Researcher: The target is an immunity protein of the TriTu family, from Bacillales.

Target sequence: MLTLLKEWLSQNEKKLEGLGIKLDDLTYSVEGSPDPSLSVDHVSDSSMGRITVWSSKKIDIEVIDFNTGDTKLYEQKEITDDFPNFDLLLENYVKNMQ

Starting antibody Fv, numbered sequentially along each chain (H: heavy, L: light, target residues unprefixed): VH: EVKLQESGGGLVQPGGSLKLSCATSGFEVDNERMYWVRQTPEKRLEWVAYIRFDDDFTYYPDTVKGRFTISRDNAKNTLYLQMSRLKSEDTAMYYCARGTFLFIFNYWGQGTTVTVSS VL: DIVLTQSPSSLSASLGDTITITCHASQNQYSKLSWYQQKPGNIPKLLIYKKKYSLTGVPSRFSGSGSGTGFTLTISSLQPEDIATYYCQQDLSDLWTFGGGTKLEIK

Predicted starting complex, target first:
């Protein structure tokens, strides 16, 4: 799951930058976590975003206003497929980051 | 406008119990990350409780685990901290706080004082 | 699990000085470190998040930097209103810990 998100980011980096969405940080869960995770932070002129995936096939998607911290998007989902379509899962994320 | 107001602090003997309240307005308490943070007389800041907004998942540091319980009443838009088996080390100003994934403790209440002494 | 060690614990400086406060973490924090200001008699106030980003209204003389396990808060051109205790706080784990604080006094 974590590797699949990282691959999606690599494949979509230029597309996101063309939309004004820049990669800010990648953060792995602490060593020894029972459910390892990867968090990906993006920044745009309007927003800060975070995508978190866990080895347990959970995904959190959050977007906030860059200056105030007001929530623009929050989604928490369970991924049922071993090979999820991140283009569909992250459609609202990309829209709200713009 | 976001507002948080704590109440229910006071003087209590060791081993006693106390329930703190945090009245909130300007947001739905079940839609946000909510916390309790305390400040000791020595001015140290310690997080003591967390409730996650989407599944009522709660977290506590070992210092209060099993003695403190965070909860909320969504109809009253109120956050609670139930404290039991209180110790002198629990003497502090107790704040409720709201945050996001970036702004962990973005909004703070005014605090309510808990004093645990004989 | 994550221990934050702030240095110094107290500091006395003159108006107009530039000072640095350090926060050392027992584990790599990536960018997951925040700085709070608490003026005497007031509640804590968030200044810096993700090691370097400031909230709207925070004076530009406050800046944050660092990576890995070492982080700094720099305050330039000290003003009388900067009298406060400053805290670092980590948000990498679900055990949000604070540093011990740095009390700043101005001569």
């Amino acid at each position: 799951m974590l590797t699949l998100l990282k691959e999606w980011l690599s494949q979509n980096e230029k597309k996101l930058e063309g939309l004004g969405i820049k990669l800010d940080d990648l953060t792995y869960s602490v060593e020894g976590s029972p459910d390892p995770s990867l968090s990906v932070d993006h920044v745009s002129d309007s927003s800060m975003g975070r995508i978190t995936v866990w080895s347990s096939k959970k995904i959190d998607i959050e977007v906030i206003d860059f200056n105030t911290g007001d929530t623009k998007l929050y989604e928490q989902k369970e991924i049922t497929d071993d090979f999820p379509n991140f283009d569909l899962l992250l459609e609202n994320y990309v829209k709200n980051m713009q | 406008e976001v507002k948080l107001q704590e109440s229910g602090g006071g003087l209590v003997q060791p081993g006693g119990s106390l329930k703190l309240s945090c009245a909130t307005s300007g947001f739905e308490v079940d839609n946000e990350r909510m916390y309790w943070v305390r400040q000791t007389p020595e001015k140290r800041l310690e997080w003591v409780a967390y409730i996650r907004f989407d599944d009522d998942f709660t977290y506590y540091p070992d210092t209060v685990k099993g003695r403190f319980t965070i909860s909320r009443d969504n109809a009253k838009n109120t956050l609670y901290l139930q404290m039991s088996r209180l110790k002198s080390e629990d003497t502090a100003m107790y704040y409720c706080a709201r945050g996001t994934f970036l702004f962990i403790f973005n909004y703070w209440g005014q605090g309510t004082t808990v004093t645990v002494s004989s | 699990d994550i221990v934050l060690t702030q240095s110094p614990s107290s500091l006395s400086a003159s108006l107009g000085d530039t000072i640095t406060i350090t926060c050392h973490a027992s584990q790599n924090q990536y960018s997951k470190l925040s700085w709070y200001q608490q003026k005497p008699g007031n509640i804590p106030k968030l200044l810096i998040y993700k090691k370097k980003y400031s909230l709207t209204g925070v004076p530009s003389r406050f800046s944050g930097s660092g990576s890995g396990t070492g982080f700094t808060l720099t305050i330039s051109s000290l003003q009388p209103e900067d009298i406060a205790t400053y805290y670092c706080q980590q948000d990498l784990s679900d055990l949000w810990t604070f540093g011990g604080g740095t009390k700043l006094e101005i001569k």

Modeller: All structures and binding changes here are computed predictions, not measurements.

Researcher: Would H:L102E with L:K32R make the binder better?

Modeller: Probably, yes; predicted binding is far stronger, and this becomes the current lead. L:R32 gives up lysine's salt bridge to D41 but hydrogen-bonds to S39 and lies against R50 as well as T27. H:E102 loses leucine's contacts with M48 and I64 and sits near the like-charged D60. This step alone cannot credit either edit.

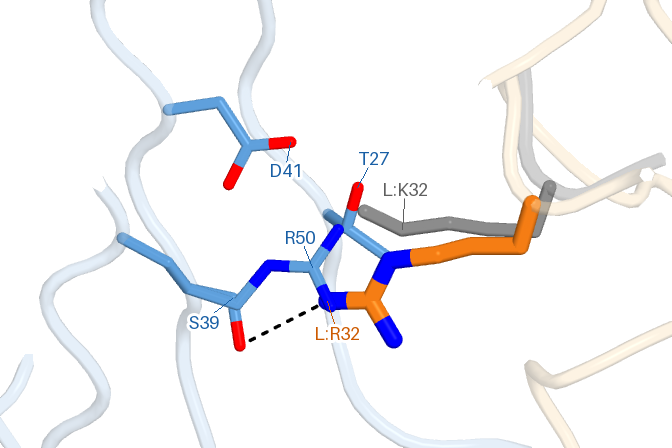
L:K32R near T27, S39, D41 and R50, with the old side chain gray, the new one orange and target residues blue. Only one of the repeated predictions is pictured each time, with dashes for its possible hydrogen bonds; some don't hold up in repeat predictions, and the text doesn't count them.

Researcher: Would the L:R32K variant outcompete the current lead?

Modeller: No, it is predicted to lose heavily. Lysine hydrogen-bonds to T27 but no longer reaches S39 or rests against R50. This reversal isolates arginine's value: its flat guanidinium group may supply both contacts despite R50's positive charge.

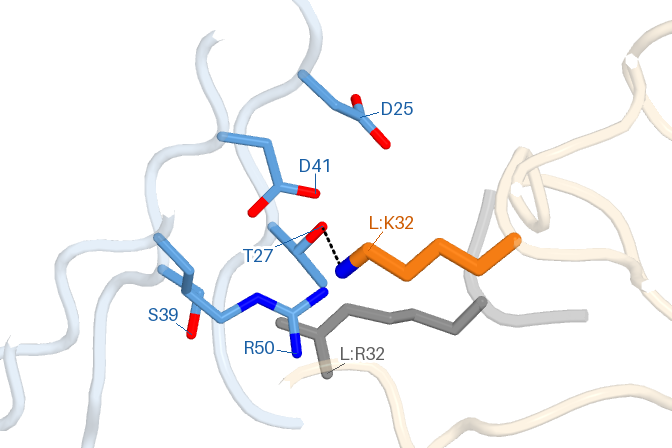
L:R32K near T27, S39 and R50.

Researcher: After H:R52F and L:Y30L, does the antibody bind more or less avidly?

Modeller: Far less avidly, the predictions suggest. H:F52 gains contact with Y74, but L:L30 loses tyrosine's hold on T27, and L:R32 leaves T27 too. Loosening that light-chain loop may outweigh the gain.

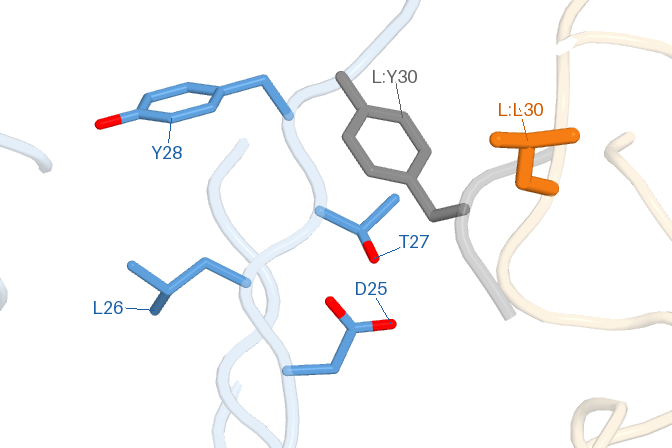
L:Y30L near T27 and Y28.

Researcher: Suppose H:T100V and L:R32L are introduced. What happens to binding?

Modeller: It is expected to weaken sharply. H:V100 touches I64 as threonine does, while L:L32 keeps R50 but loses T27 and S39. The contacts point toward the light-chain edit, without isolating it.

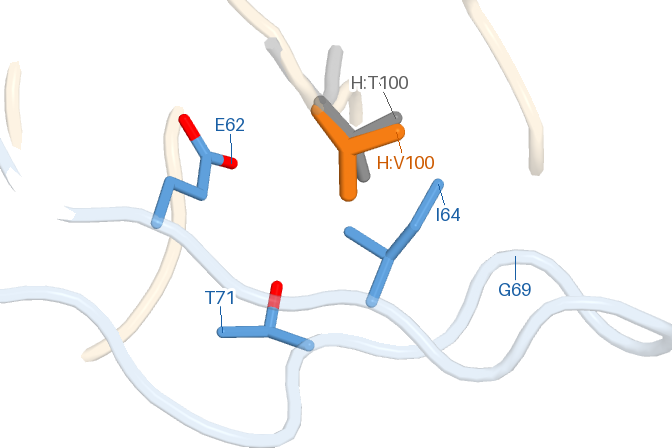
H:T100V near I64 and G69.

Researcher: Would L:R32S make the binder better?

Modeller: Probably not; modelled binding is far worse. Serine makes no lasting target contact, presumably because it is too short to reach T27, S39 and R50.

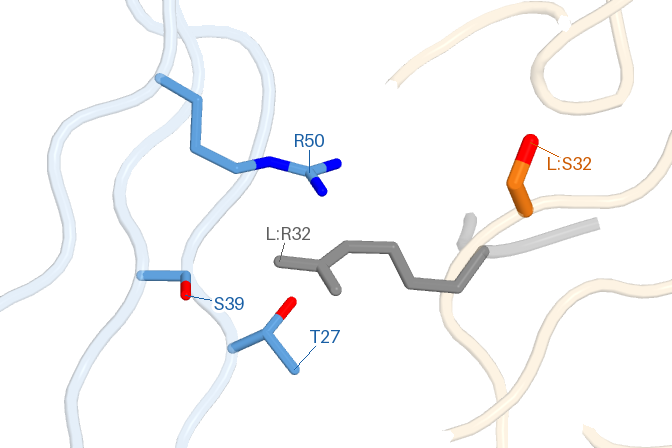
L:R32S near T27, S39 and R50.

Researcher: Would a variant with L:S31R and L:R32W outcompete the current lead?

Modeller: No, it is expected to fall far behind. L:R31 touches T27 but sacrifices serine's hydrogen bonds to D25 and brings positive charge near R50. L:W32 meets R50 and hydrogen-bonds to D41, yet loses T27 and S39. Either edit could be responsible.

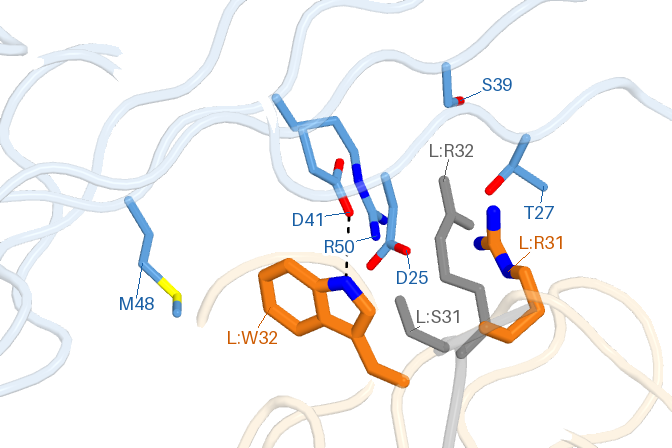
L:R32W and L:S31R near D25, T27, D41 and R50.

Researcher: After L:Y49R, is binding more or less avid?

Modeller: Less avid, by prediction. At this framework position, arginine retains tyrosine's contact with M48 and its hydrogen bond to the F66 backbone, so local contacts don't explain the drop. Heavy-chain hydrogen bonds to E62, G69 and D70 disappear, suggesting an indirect effect.

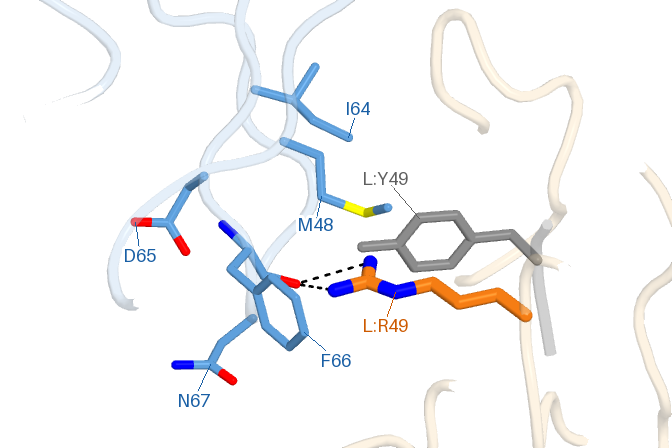
L:Y49R near M48 and F66.

Researcher: Suppose L:Y30L and L:T56I go in. What happens?

Modeller: Predicted binding weakens greatly. L:L30 again loses T27, while L:I56 trades a backbone hydrogen bond with N67 for packing against N67 and T68. The antibody also shifts on the target and loses the salt bridge from H:R98 to D70, so blame is hard to assign.

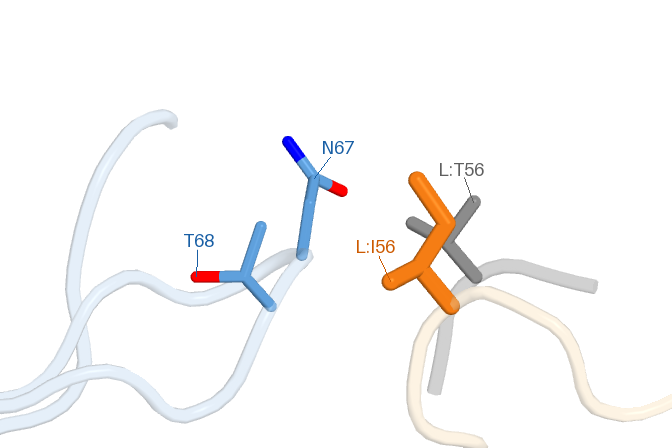
L:T56I near N67 and T68.

Researcher: Would H:F53P make the binder better?

Modeller: Probably, yes; computed binding improves, and the edit joins the current lead. In CDR-H2, proline rests against Y74 as phenylalanine does, and elsewhere L:K50 gains a salt bridge to D25. Proline may favor a useful loop shape, but the local contact offers no clear explanation.

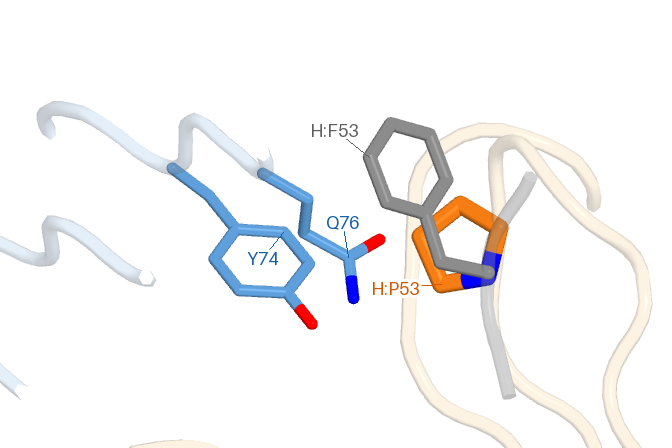
H:F53P near Y74 and Q76.

Researcher: Would H:F101Y with L:L92D outcompete the current lead?

Modeller: No, it is predicted to lose by a wide margin. H:Y101 still lies across M48, G49, R50, E62 and I64, gaining a hydrogen bond to the G49 backbone but losing the one to E62. L:D92 only grazes V30, a nonpolar side chain that presumably suits leucine better. The binding orientation also moves, obscuring each edit's share.

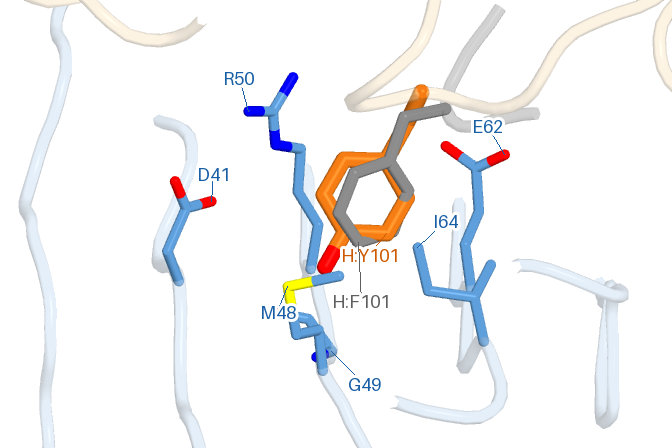
H:F101Y near M48, G49, R50, E62 and I64.

Researcher: After H:N106W and L:L92Y, does it bind more or less avidly?

Modeller: More avidly, in the model, and both edits enter the current lead. H:W106 exchanges asparagine's hydrogen bonds to the T68 and G69 backbone for broad contact with I64, N67, T68 and G69. L:Y92 keeps V30, adds T27 and hydrogen-bonds to the backbone of Y28, S29 and V30. Large aromatics seem to suit these target loops, though neither edit is tested alone.

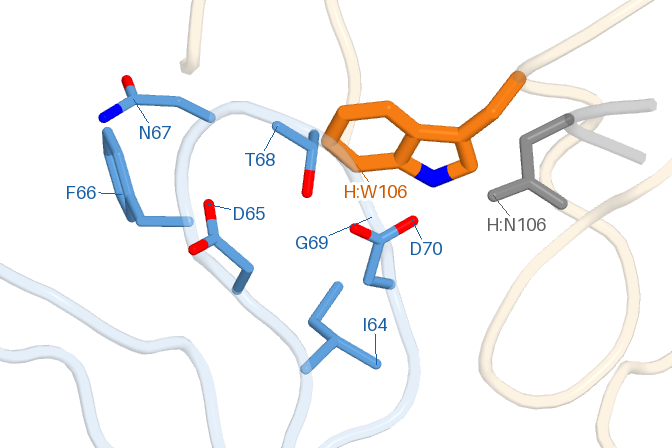
H:N106W near I64, N67, T68 and G69.

Researcher: Suppose H:E32Y and H:F57E are introduced. What happens to binding?

Modeller: Little change is predicted, so the current lead stays. H:Y32 lies against D70 and T71, removing a like-charge pairing with D70 but also a hydrogen bond to the T71 side chain; these may cancel. Neither H:F57 nor H:E57 steadily touches the target.

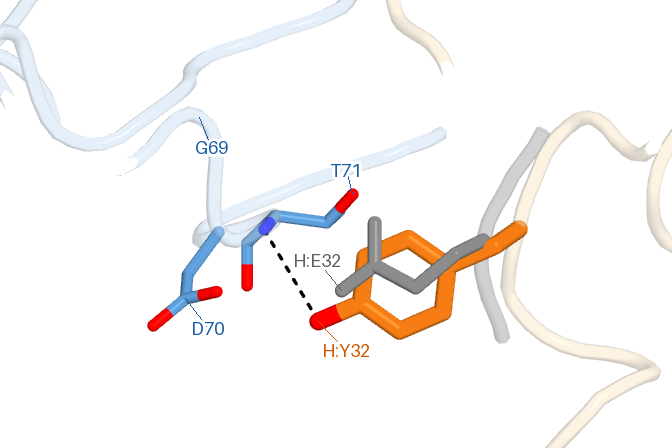
H:E32Y near D70 and T71.

Researcher: Would H:E32Y with L:R32L make the binder better?

Modeller: Probably not; predicted binding is far worse. H:Y32 again meets D70 and T71, now without hydrogen bonding, while L:L32 loses T27 and S39 and only brushes D41 and R50. Given the previous step, leucine is the likelier cause.

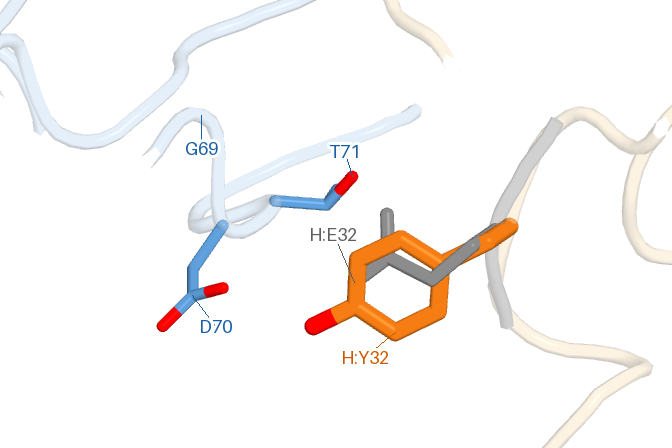
H:E32Y near G69, D70 and T71.

Researcher: Would L:S31A with L:Y53F outcompete the current lead?

Modeller: No, it is expected to lose badly. Each edit removes a hydroxyl: L:A31 loses the hydrogen bond to D25, and L:F53 the one to D24, along with contact with M48 and F66. Those hydroxyls may anchor the light chain to this acidic stretch.

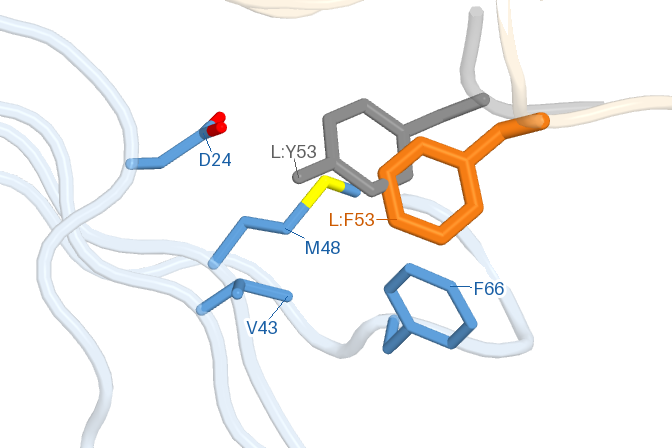
L:Y53F near D24, V43, M48 and F66.

Researcher: After H:R33Y and L:Y53F, is binding more or less avid?

Modeller: Much less avid, as modelled. H:Y33 replaces the salt bridge to E62 with a hydrogen bond and adds contact with I64 and Y74. L:F53 keeps F66 but loses D24 and M48. The added packing apparently cannot repay these losses.

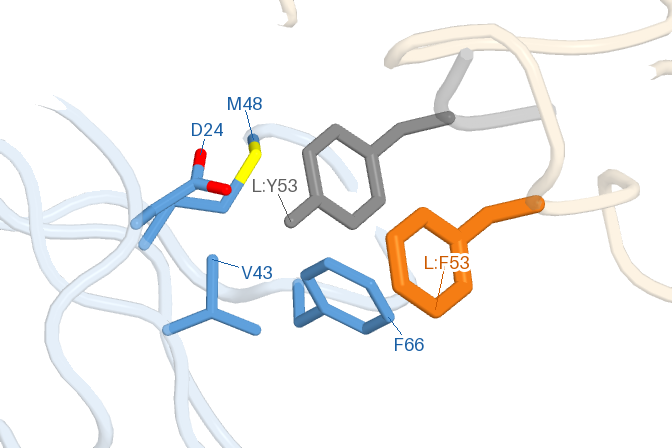
L:Y53F near D24, M48 and F66.

Researcher: Suppose L:R32L goes in alone. What happens?

Modeller: Binding is predicted to weaken. Leucine still touches R50 but loses T27 and S39, and neighboring L:S31 lets go of D25. Removing the positive charge beside R50 seems not to compensate.

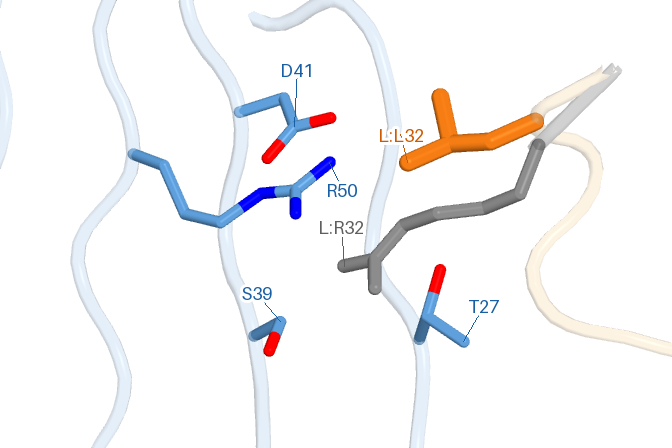
L:R32L near T27, S39 and R50.

Researcher: Would H:R33F with H:W106F make the binder better?

Modeller: Probably not; computed binding is worse. H:F33 gives up the E62 salt bridge for contact with Y74, and the smaller ring of H:F106 keeps I64, T68 and G69 but misses N67. Either loss could matter.

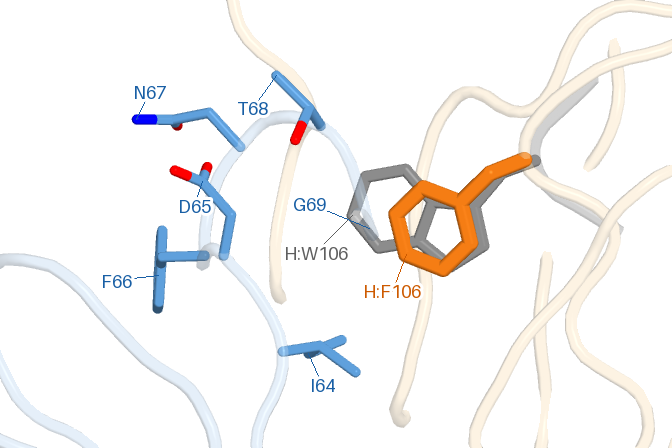
H:W106F near I64, N67, T68 and G69.

Researcher: Which design is best overall?

Modeller: The one carrying H:F53P, H:L102E, H:N106W, L:K32R and L:L92Y. It is predicted to bind far better than the start, with a confidently modelled interface.

Its sequence: VH: EVKLQESGGGLVQPGGSLKLSCATSGFEVDNERMYWVRQTPEKRLEWVAYIRPDDDFTYYPDTVKGRFTISRDNAKNTLYLQMSRLKSEDTAMYYCARGTFEFIFWYWGQGTTVTVSS VL: DIVLTQSPSSLSASLGDTITITCHASQNQYSRLSWYQQKPGNIPKLLIYKKKYSLTGVPSRFSGSGSGTGFTLTISSLQPEDIATYYCQQDYSDLWTFGGGTKLEIK

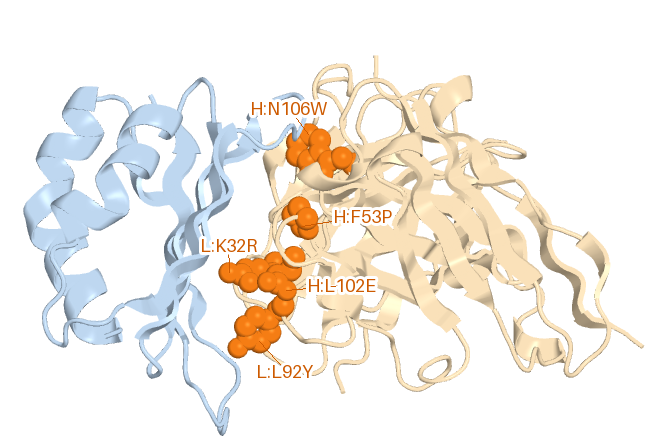
The final complex, with the target pale blue, the binder pale orange and side chains that differ from the start as orange spheres.

Researcher: What does this target want from a binder?

Modeller: The predictions most clearly favor L:R32, spanning T27, S39 and R50; lysine, serine and leucine each do worse alone. Single edits also favor L:Y49 over arginine beside M48 and F66, and H:P53 over phenylalanine against Y74.

Paired edits suggest aromatics for broad contact: L:Y30 and L:Y92 along T27 to V30, H:F101 over M48, R50 and I64, and H:W106 against the N67 to G69 loop. The acidic residues appear to want hydroxyls or positive charges: L:Y53 for D24, L:S31 for D25 and H:R33 for E62. L:K50 and H:R98 also form modelled salt bridges, though no edit tests them.

The predictions argue against shortening L:R32, stripping those hydroxyls, or trading the E62 salt bridge for aromatic packing.